Mutating a nanobody against the S4 RNA-binding domain of tyrosine-tRNA ligase

The target is the S4 RNA-binding domain of tyrosine-tRNA ligase from Bifidobacterium longum subsp. infantis.

Target sequence: DRVIDAAQAAGLFKSASEARRAIKSGGVYLNNNRIEDEEQVLAEADFLAGRFALIRRGKKALGAVEN

Starting nanobody, numbered sequentially along the chain: QVQLVESGGGLVQAGGSLRLSCAVSGRTSDIALMGWFRQAPGKEREFVATIIWSGGLTLYADSVKGRFTISRDTAKNMVFLQMNSLKIEDTALYYCAVALRRSRVLNVAGGSYNYWGQGTQVTVSS

Predicted starting complex, target first:
């Protein structure tokens, strides 16, 4: 799973282009770590306690991805 | 399928505390998120706090971190919001909400919530 695809499925972005722009501007976080790679994928280590990865856009929009 | 009934709202002076309760009934086996939202007059409904049901991870809006605590009692099918150090700005209708698991991916602060209570009023006075 790419982070941008999961974020779009969670409703954080309306399009891949919007997601990529937000990553370029430093507005997307994976488990509170800012991501910079538009093609970053979720790895096994990204799932907190093996259960959920958290993707945040800005201050208020938050998605969770189940492992 | 799922019914939600909130209680515990009321009038309280600034600096005070309230504890909200939400009783959950019906088919609860598929719950992914249980949380609280609030809506003040003239404003959009906003996320307050939630629990990711698998594992019990709690998440909070920045405006309430450190003052509000969400908790659950799984034996009684209840969720609680302990609200401390209340401010006038916390005045709102507070809703309990549930998201059922329908996807690997959830909008934790928004659109995944399928069931909503009627709300309980919290009014903070000076």
């Amino acid at each position: 799973d790419r982070v941008i695809d999961a974020a779009q499925a969670a409703g954080l972005f309306k399009s891949a282009s919007e997601a990529r722009r937000a990553i370029k501007s430093g507005g997307v976080y994976l488990n509170n770590n800012r991501i910079e790679d538009e093609e970053q994928v979720l790895a096994e280590a990204d799932f907190l306690a093996g259960r959920f990865a958290l993707i945040r856009r800005g201050k208020k929009a938050l998605g969770a991805v189940e492992n | 399928q799922v019914q939600l009934v909130e209680s515990g709202g009321g009038l309280v002076q600034a600096g005070g505390s309230l504890r909200l309760s939400c009783a959950v009934s019906g088919r609860t086996s598929d719950i992914a998120l249980m949380g609280w939202f609030r809506q003040a007059p003239g404003k959009e409904r906003e996320f307050v706090a939630t629990i990711i049901w698998s594992g019990g991870l709690t998440l909070y809006a920045d405006s309430v971190k450190g003052r509000f605590t969400i908790s659950r009692d799984t034996a009684k099918n209840m969720v609680f919001l302990q609200m401390n150090s209340l401010k006038i700005e916390d005045t709102a209708l507070y809703y309990c909400a549930v998201a059922l698991r329908r996807s690997r991916v959830l909008n934790v602060a928004g659109g995944s919530y399928n069931y909503w209570g009627q709300g309980t009023q919290v009014t903070v006075s000076s």

All structures and outcomes here are computed rather than measured, so treat them as plausible but untested predictions.

1. Summary for V105→K and N107→F: a large predicted setback against the template, meaning the best design so far, here the starting nanobody. In CDR3, V105 rests against target A9, A10 and V65, where a helix meets a strand, and N107 hydrogen-bonds to the backbone of target A10. The mutant has no reliable pose. Lysine brings charge to a nonpolar patch and phenylalanine cannot make that hydrogen bond, so either could be responsible.

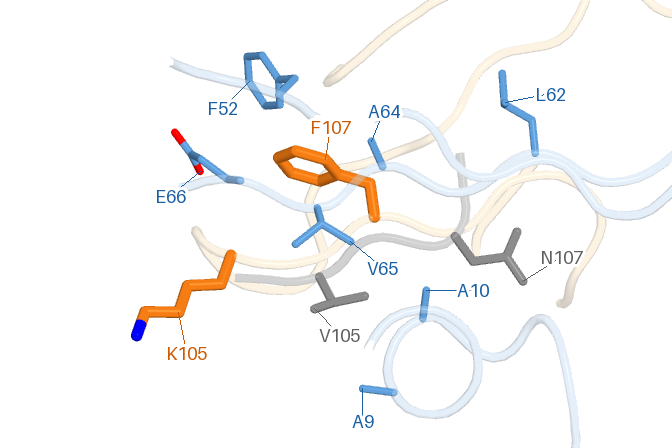
V105→K and N107→F near target A9, A10 and V65, with old side chains in gray, new ones in orange and target residues in blue. The close-ups each come from a single predicted structure, whose polar contacts are dashed; the description keeps to bonds found in a majority of the models.

2. Carrying I52→R and N107→E, the binder is predicted to bind far worse than the template. Binder I52, in CDR2, lies against the target's F52 ring, an awkward place for a charged arginine. Glutamate at 107 lacks the amide donor that asparagine can offer the backbone of target A10. Both are plausible reasons why no dependable complex emerges.

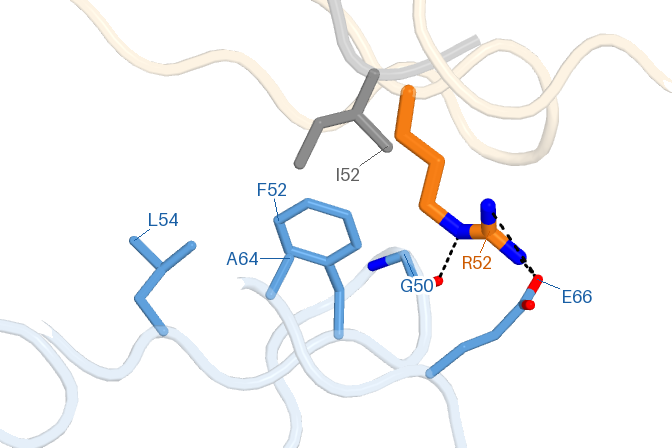
I52→R beside target F52, L54 and A64.

3. The binder with I52→V and S103→P is a much weaker predicted hit than the template. Valine is one carbon shorter than the isoleucine that touches target F52. Binder S103 has no lasting target contact, but proline restricts the backbone and might reshape CDR3 just ahead of its contacting residues. With the pose uncertain, the two effects cannot be separated.

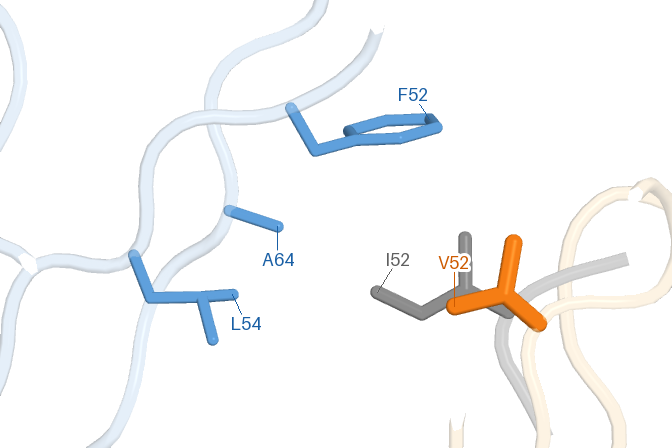
I52→V laid onto the template's pose, with target F52, L54 and A64.

4. Next come I52→D and R101→M, and the result is modelled as a far looser binder than the template. Aspartate puts a short, charged group where isoleucine meets target F52, while methionine removes the salt bridge from CDR3's R101 to target E66. Giving up a hydrophobic contact and a charge pair together may be why the mutant finds no convincing placement.

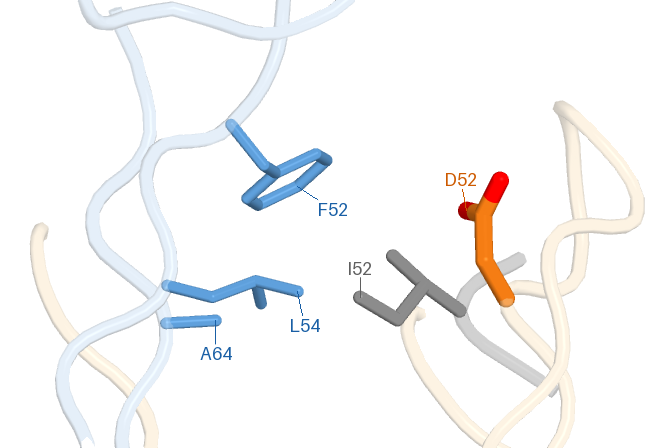
I52→D superimposed on the template's pose, near target F52, L54 and A64.

5. With R104→L and V105→T, the binder is expected to hold the target much less firmly. Binder R104 forms a salt bridge with target D1, lies against target E66 and hydrogen-bonds to its backbone, partly through its own main chain. Leucine could keep only the main-chain bond and some packing. Threonine matches valine's shape but brings a hydroxyl to the patch of target A9, A10 and V65. No trustworthy pose results.

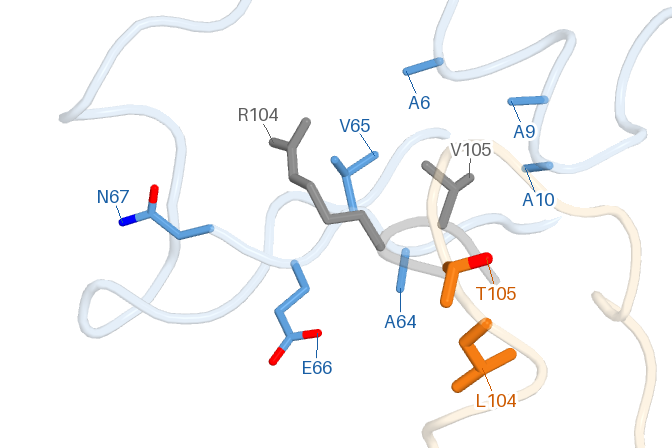
R104→L and V105→T placed on the template's pose, with target A9, A10, V65 and E66.

6. Computed for L57→M and V108→Q: much weaker binding, with no settled pose. L57 in CDR2 only grazes target L54. V108 in CDR3 is more involved, pairing its backbone with target L62 and lying across L62, G63 and A64. A polar glutamine on that nonpolar stretch of strand seems the likelier problem.

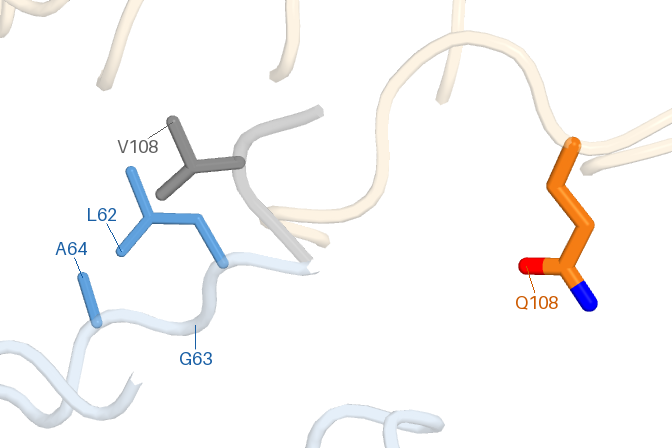
V108→Q overlaid on the template's pose, beside target L62, G63 and A64.

7. Summary for L59→V and R104→M: a major predicted setback. Binder L59, in CDR2, touches target L54 and L62, and the shorter valine may not reach them. Methionine keeps much of arginine's length but cannot form the salt bridge to target D1. The model cannot place this mutant with confidence.

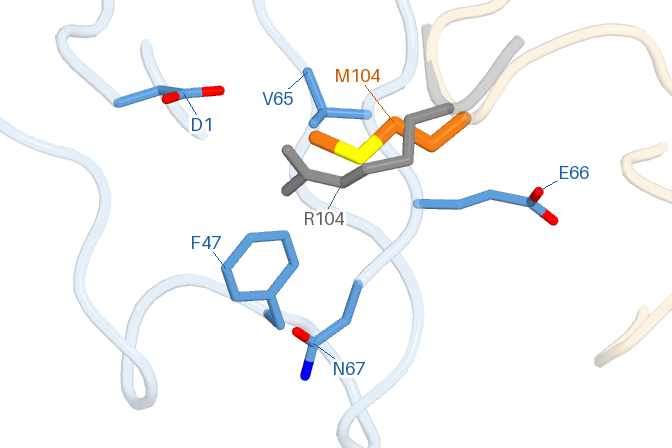
R104→M with target D1, V65 and E66.

8. Carrying L59→F and R104→Q, the binder is computed to bind far worse than the template. Phenylalanine might crowd target L54 and L62, and glutamine can donate hydrogen bonds but lacks arginine's reach and charge. Again there is no reliable pose. Leucine, methionine and glutamine at binder position 104 all share this result, which suggests that arginine matters, though each comes with a second mutation.

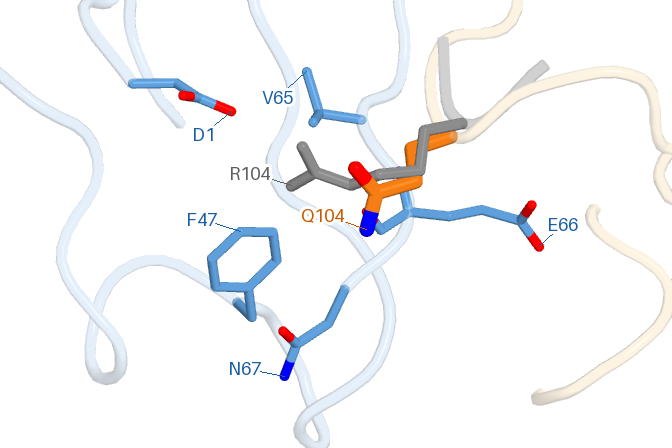
R104→Q near target D1, V65 and E66.

9. The binder with L106→Y and A109→Y is a stronger predicted hit than the template. In CDR3, Y106 keeps the main-chain hydrogen bond to target A64 and adds contact with target E66. Where A109 only brushes target K60 and L62, Y109 lies against K60, A61 and L62. Meanwhile, binder L57 gains contact with target F52, and binder L59 loses target L54. The broad rings probably help by covering more of the strand. Both tyrosines carry forward into the new template.

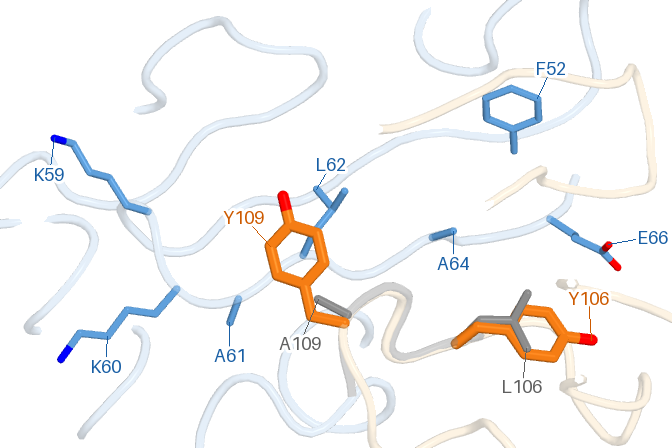
L106→Y and A109→Y along target K60, A61, L62, A64 and E66.

10. The pair under test is L59→M and Y109→L, and it yields a looser predicted binder than the template. M59 still touches target L62, and L109 still reaches target K60, A61 and L62. The one contact lost is between binder L57 and target F52. The contacts explain little here, although leucine may cover the same residues less fully than a ring does.

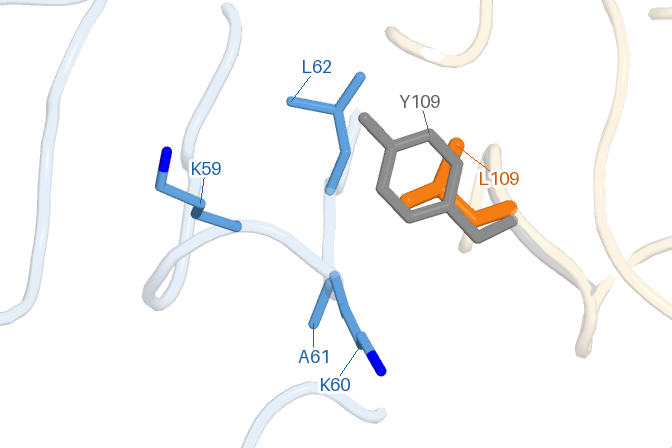
Y109→L beside target K60, A61 and L62.

11. With R104→L and Y106→R, the binder is predicted to grip the target far less firmly. Leucine again gives up the salt bridge to target D1 and any side-chain hydrogen bonding. Arginine at 106 could in principle pair with target E66, which the tyrosine rests on, but no credible pose supports that. A positive charge two positions along does not appear to make up for R104.

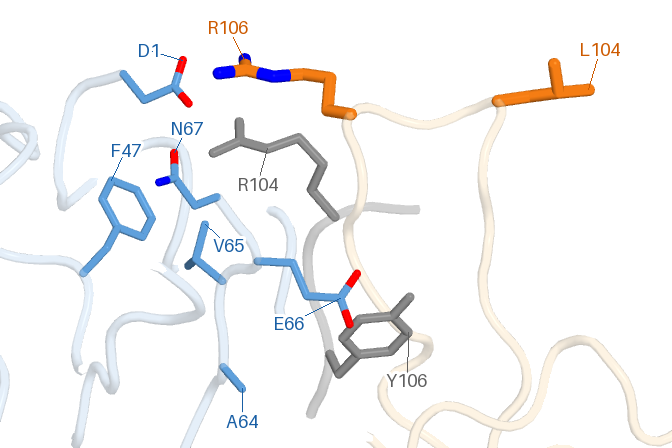
R104→L and Y106→R laid onto the template's pose, with target D1, A64 and E66.

12. Computed for I52→V and Y109→L: much weaker binding. Binder V52 still meets target F52 and L109 keeps the tyrosine's partners, while binder L57 again loses target F52. The drop is larger than in mutant 10, which shares Y109→L. That hints that shrinking position 52 costs more than L59→M does, although the contacts alone do not show why.

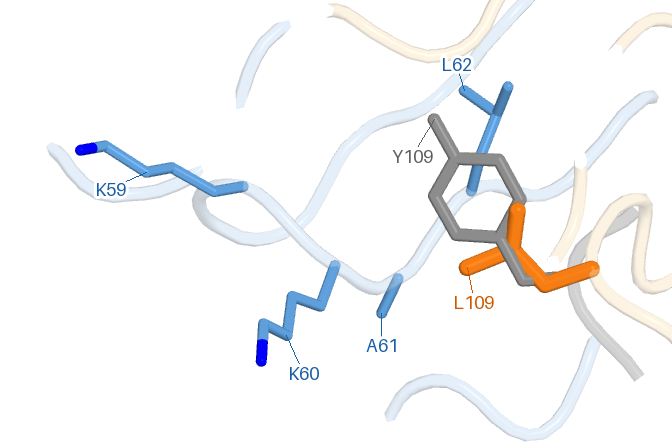
Y109→L against target K60, A61 and L62.

13. Summary for L57→M and Y106→E: a large setback in the prediction. M57 keeps target F52 and adds target L54, and binder R104 picks up packing against target E66. Binder E106 retains the main-chain bond to target A64 but loses the tyrosine's contact with E66. Placing one negative charge near another is a likely cause, and the added contacts do not compensate.

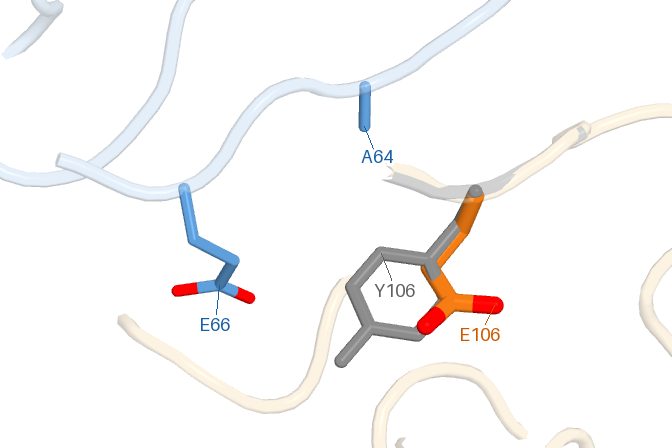
Y106→E next to target A64 and E66.

14. Carrying L57→S and Y109→G, the binder is expected to bind far worse than the template. S57 loses leucine's contact with target F52 and finds no steady replacement. G109 only skims target L62, giving up the tyrosine's coverage of K60 to L62, and binder Y106 trades target E66 for F52. Stripping nonpolar surface from two loops at once probably accounts for the loss.

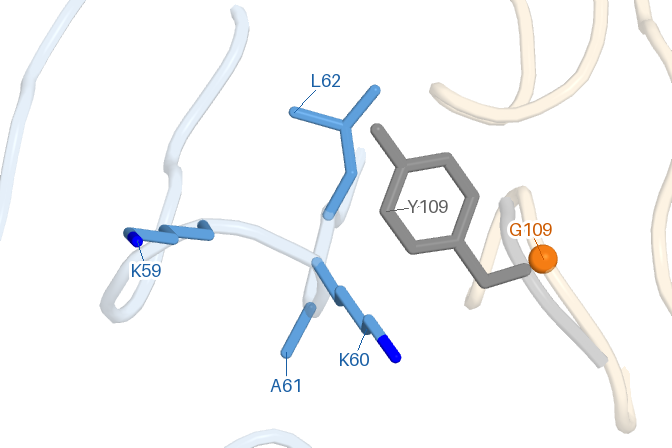
Y109→G alongside target K60, A61 and L62.

15. The binder with I52→W and V108→I is a stronger hit than the template, as modelled. Isoleucine at 52 touches only target F52, whereas tryptophan spans F52, A64 and E66. I108 keeps the backbone pairing with target L62 and the packing on L62 and A64, but drops G63. In CDR2, binder S54 gains a backbone hydrogen bond to R51 in a target loop, and binder L59 regains target L54. The indole bridging two strands is an appealing explanation, but neither mutation is tested alone. Both carry forward into the template.

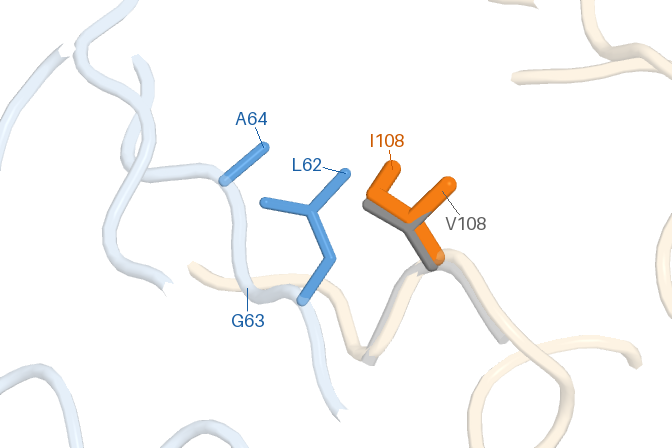
V108→I with target L62, G63 and A64.

16. Here the mutations are Y106→L and Y109→A, and the predicted result is a far looser binder than the template. These restore the starting residues while keeping W52 and I108. L106 preserves both the bond to target A64 and the contact with E66, and I108 picks up target G63, but A109 is left just brushing target K60 and L62. The tyrosine pair therefore still seems to matter, with the visible loss at 109.

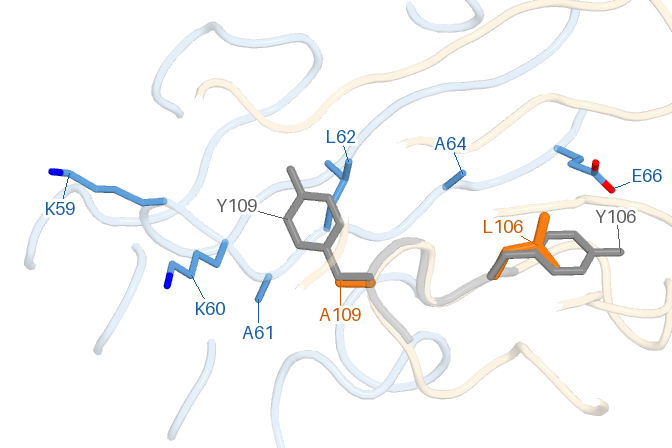
Y106→L and Y109→A along target K60, A61, L62, A64 and E66.

17. With Y106→F and I108→Y, the binder is computed to hold the target much less firmly, and has no dependable pose. Phenylalanine removes only the hydroxyl from the ring that lies on target E66. Tyrosine at 108 is the bigger change, and may be too bulky to sit over target L62 and A64 while the backbones stay paired. That is an inference, since a role for the hydroxyl cannot be excluded.

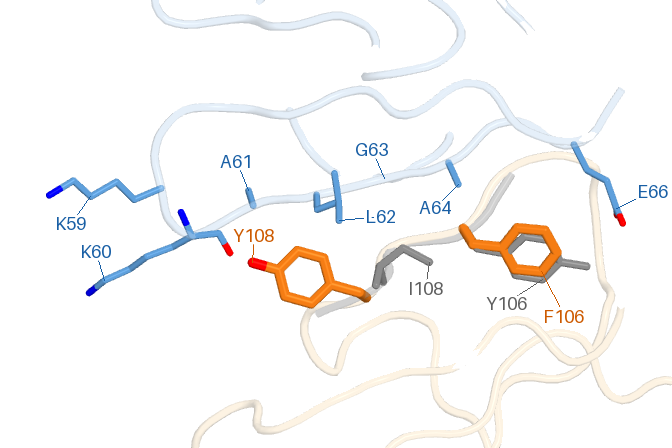
Y106→F and I108→Y near target L62, G63, A64 and E66.

The best design overall is mutant 15, which carries I52→W, L106→Y, V108→I and A109→Y. It is predicted to bind far better than the starting nanobody, with moderate confidence in the modelled interface.

Final sequence: QVQLVESGGGLVQAGGSLRLSCAVSGRTSDIALMGWFRQAPGKEREFVATIWWSGGLTLYADSVKGRFTISRDTAKNMVFLQMNSLKIEDTALYYCAVALRRSRVYNIYGGSYNYWGQGTQVTVSS

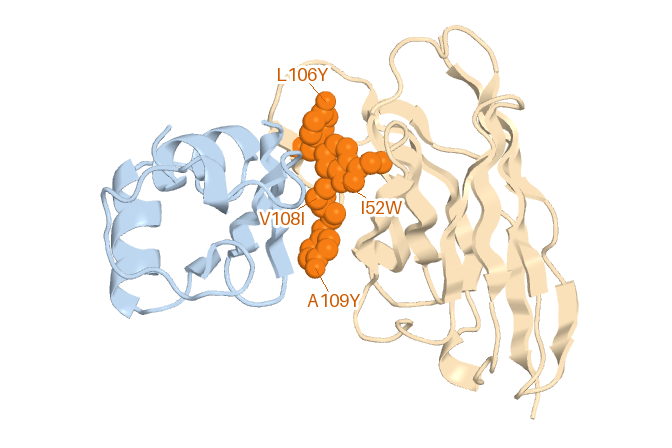
The final complex, with the target in pale blue, the binder in pale orange and the side chains that differ from the start as orange spheres.

So what does this target want? The predictions favor a CDR3 that runs along the target strand from K60 to E66, with main-chain hydrogen bonds from binder positions 104, 106 and 108 to target E66, A64 and L62. Along it, they favor tyrosines at 106 and 109 and a branched aliphatic side chain at 108. On the helix side, the better designs keep nonpolar V105 against target A9, A10 and V65, and N107 bonded to the backbone of A10. They also keep R101 for its salt bridge to target E66, and R104, although its salt bridge to target D1 is absent from the final model.

In CDR2, the predictions favor a large aromatic at 52 that covers target F52, A64 and E66, supported by leucines at 57 and 59 against target F52 and L54.

They argue against charged or smaller residues at binder position 52, replacing R104, lysine or threonine at 105, a charge at 106, glutamine or tyrosine at 108, and shrinking Y109. Every mutant changes two positions, so these preferences are firmest where several mutants agree, as at 52, 104 and 109.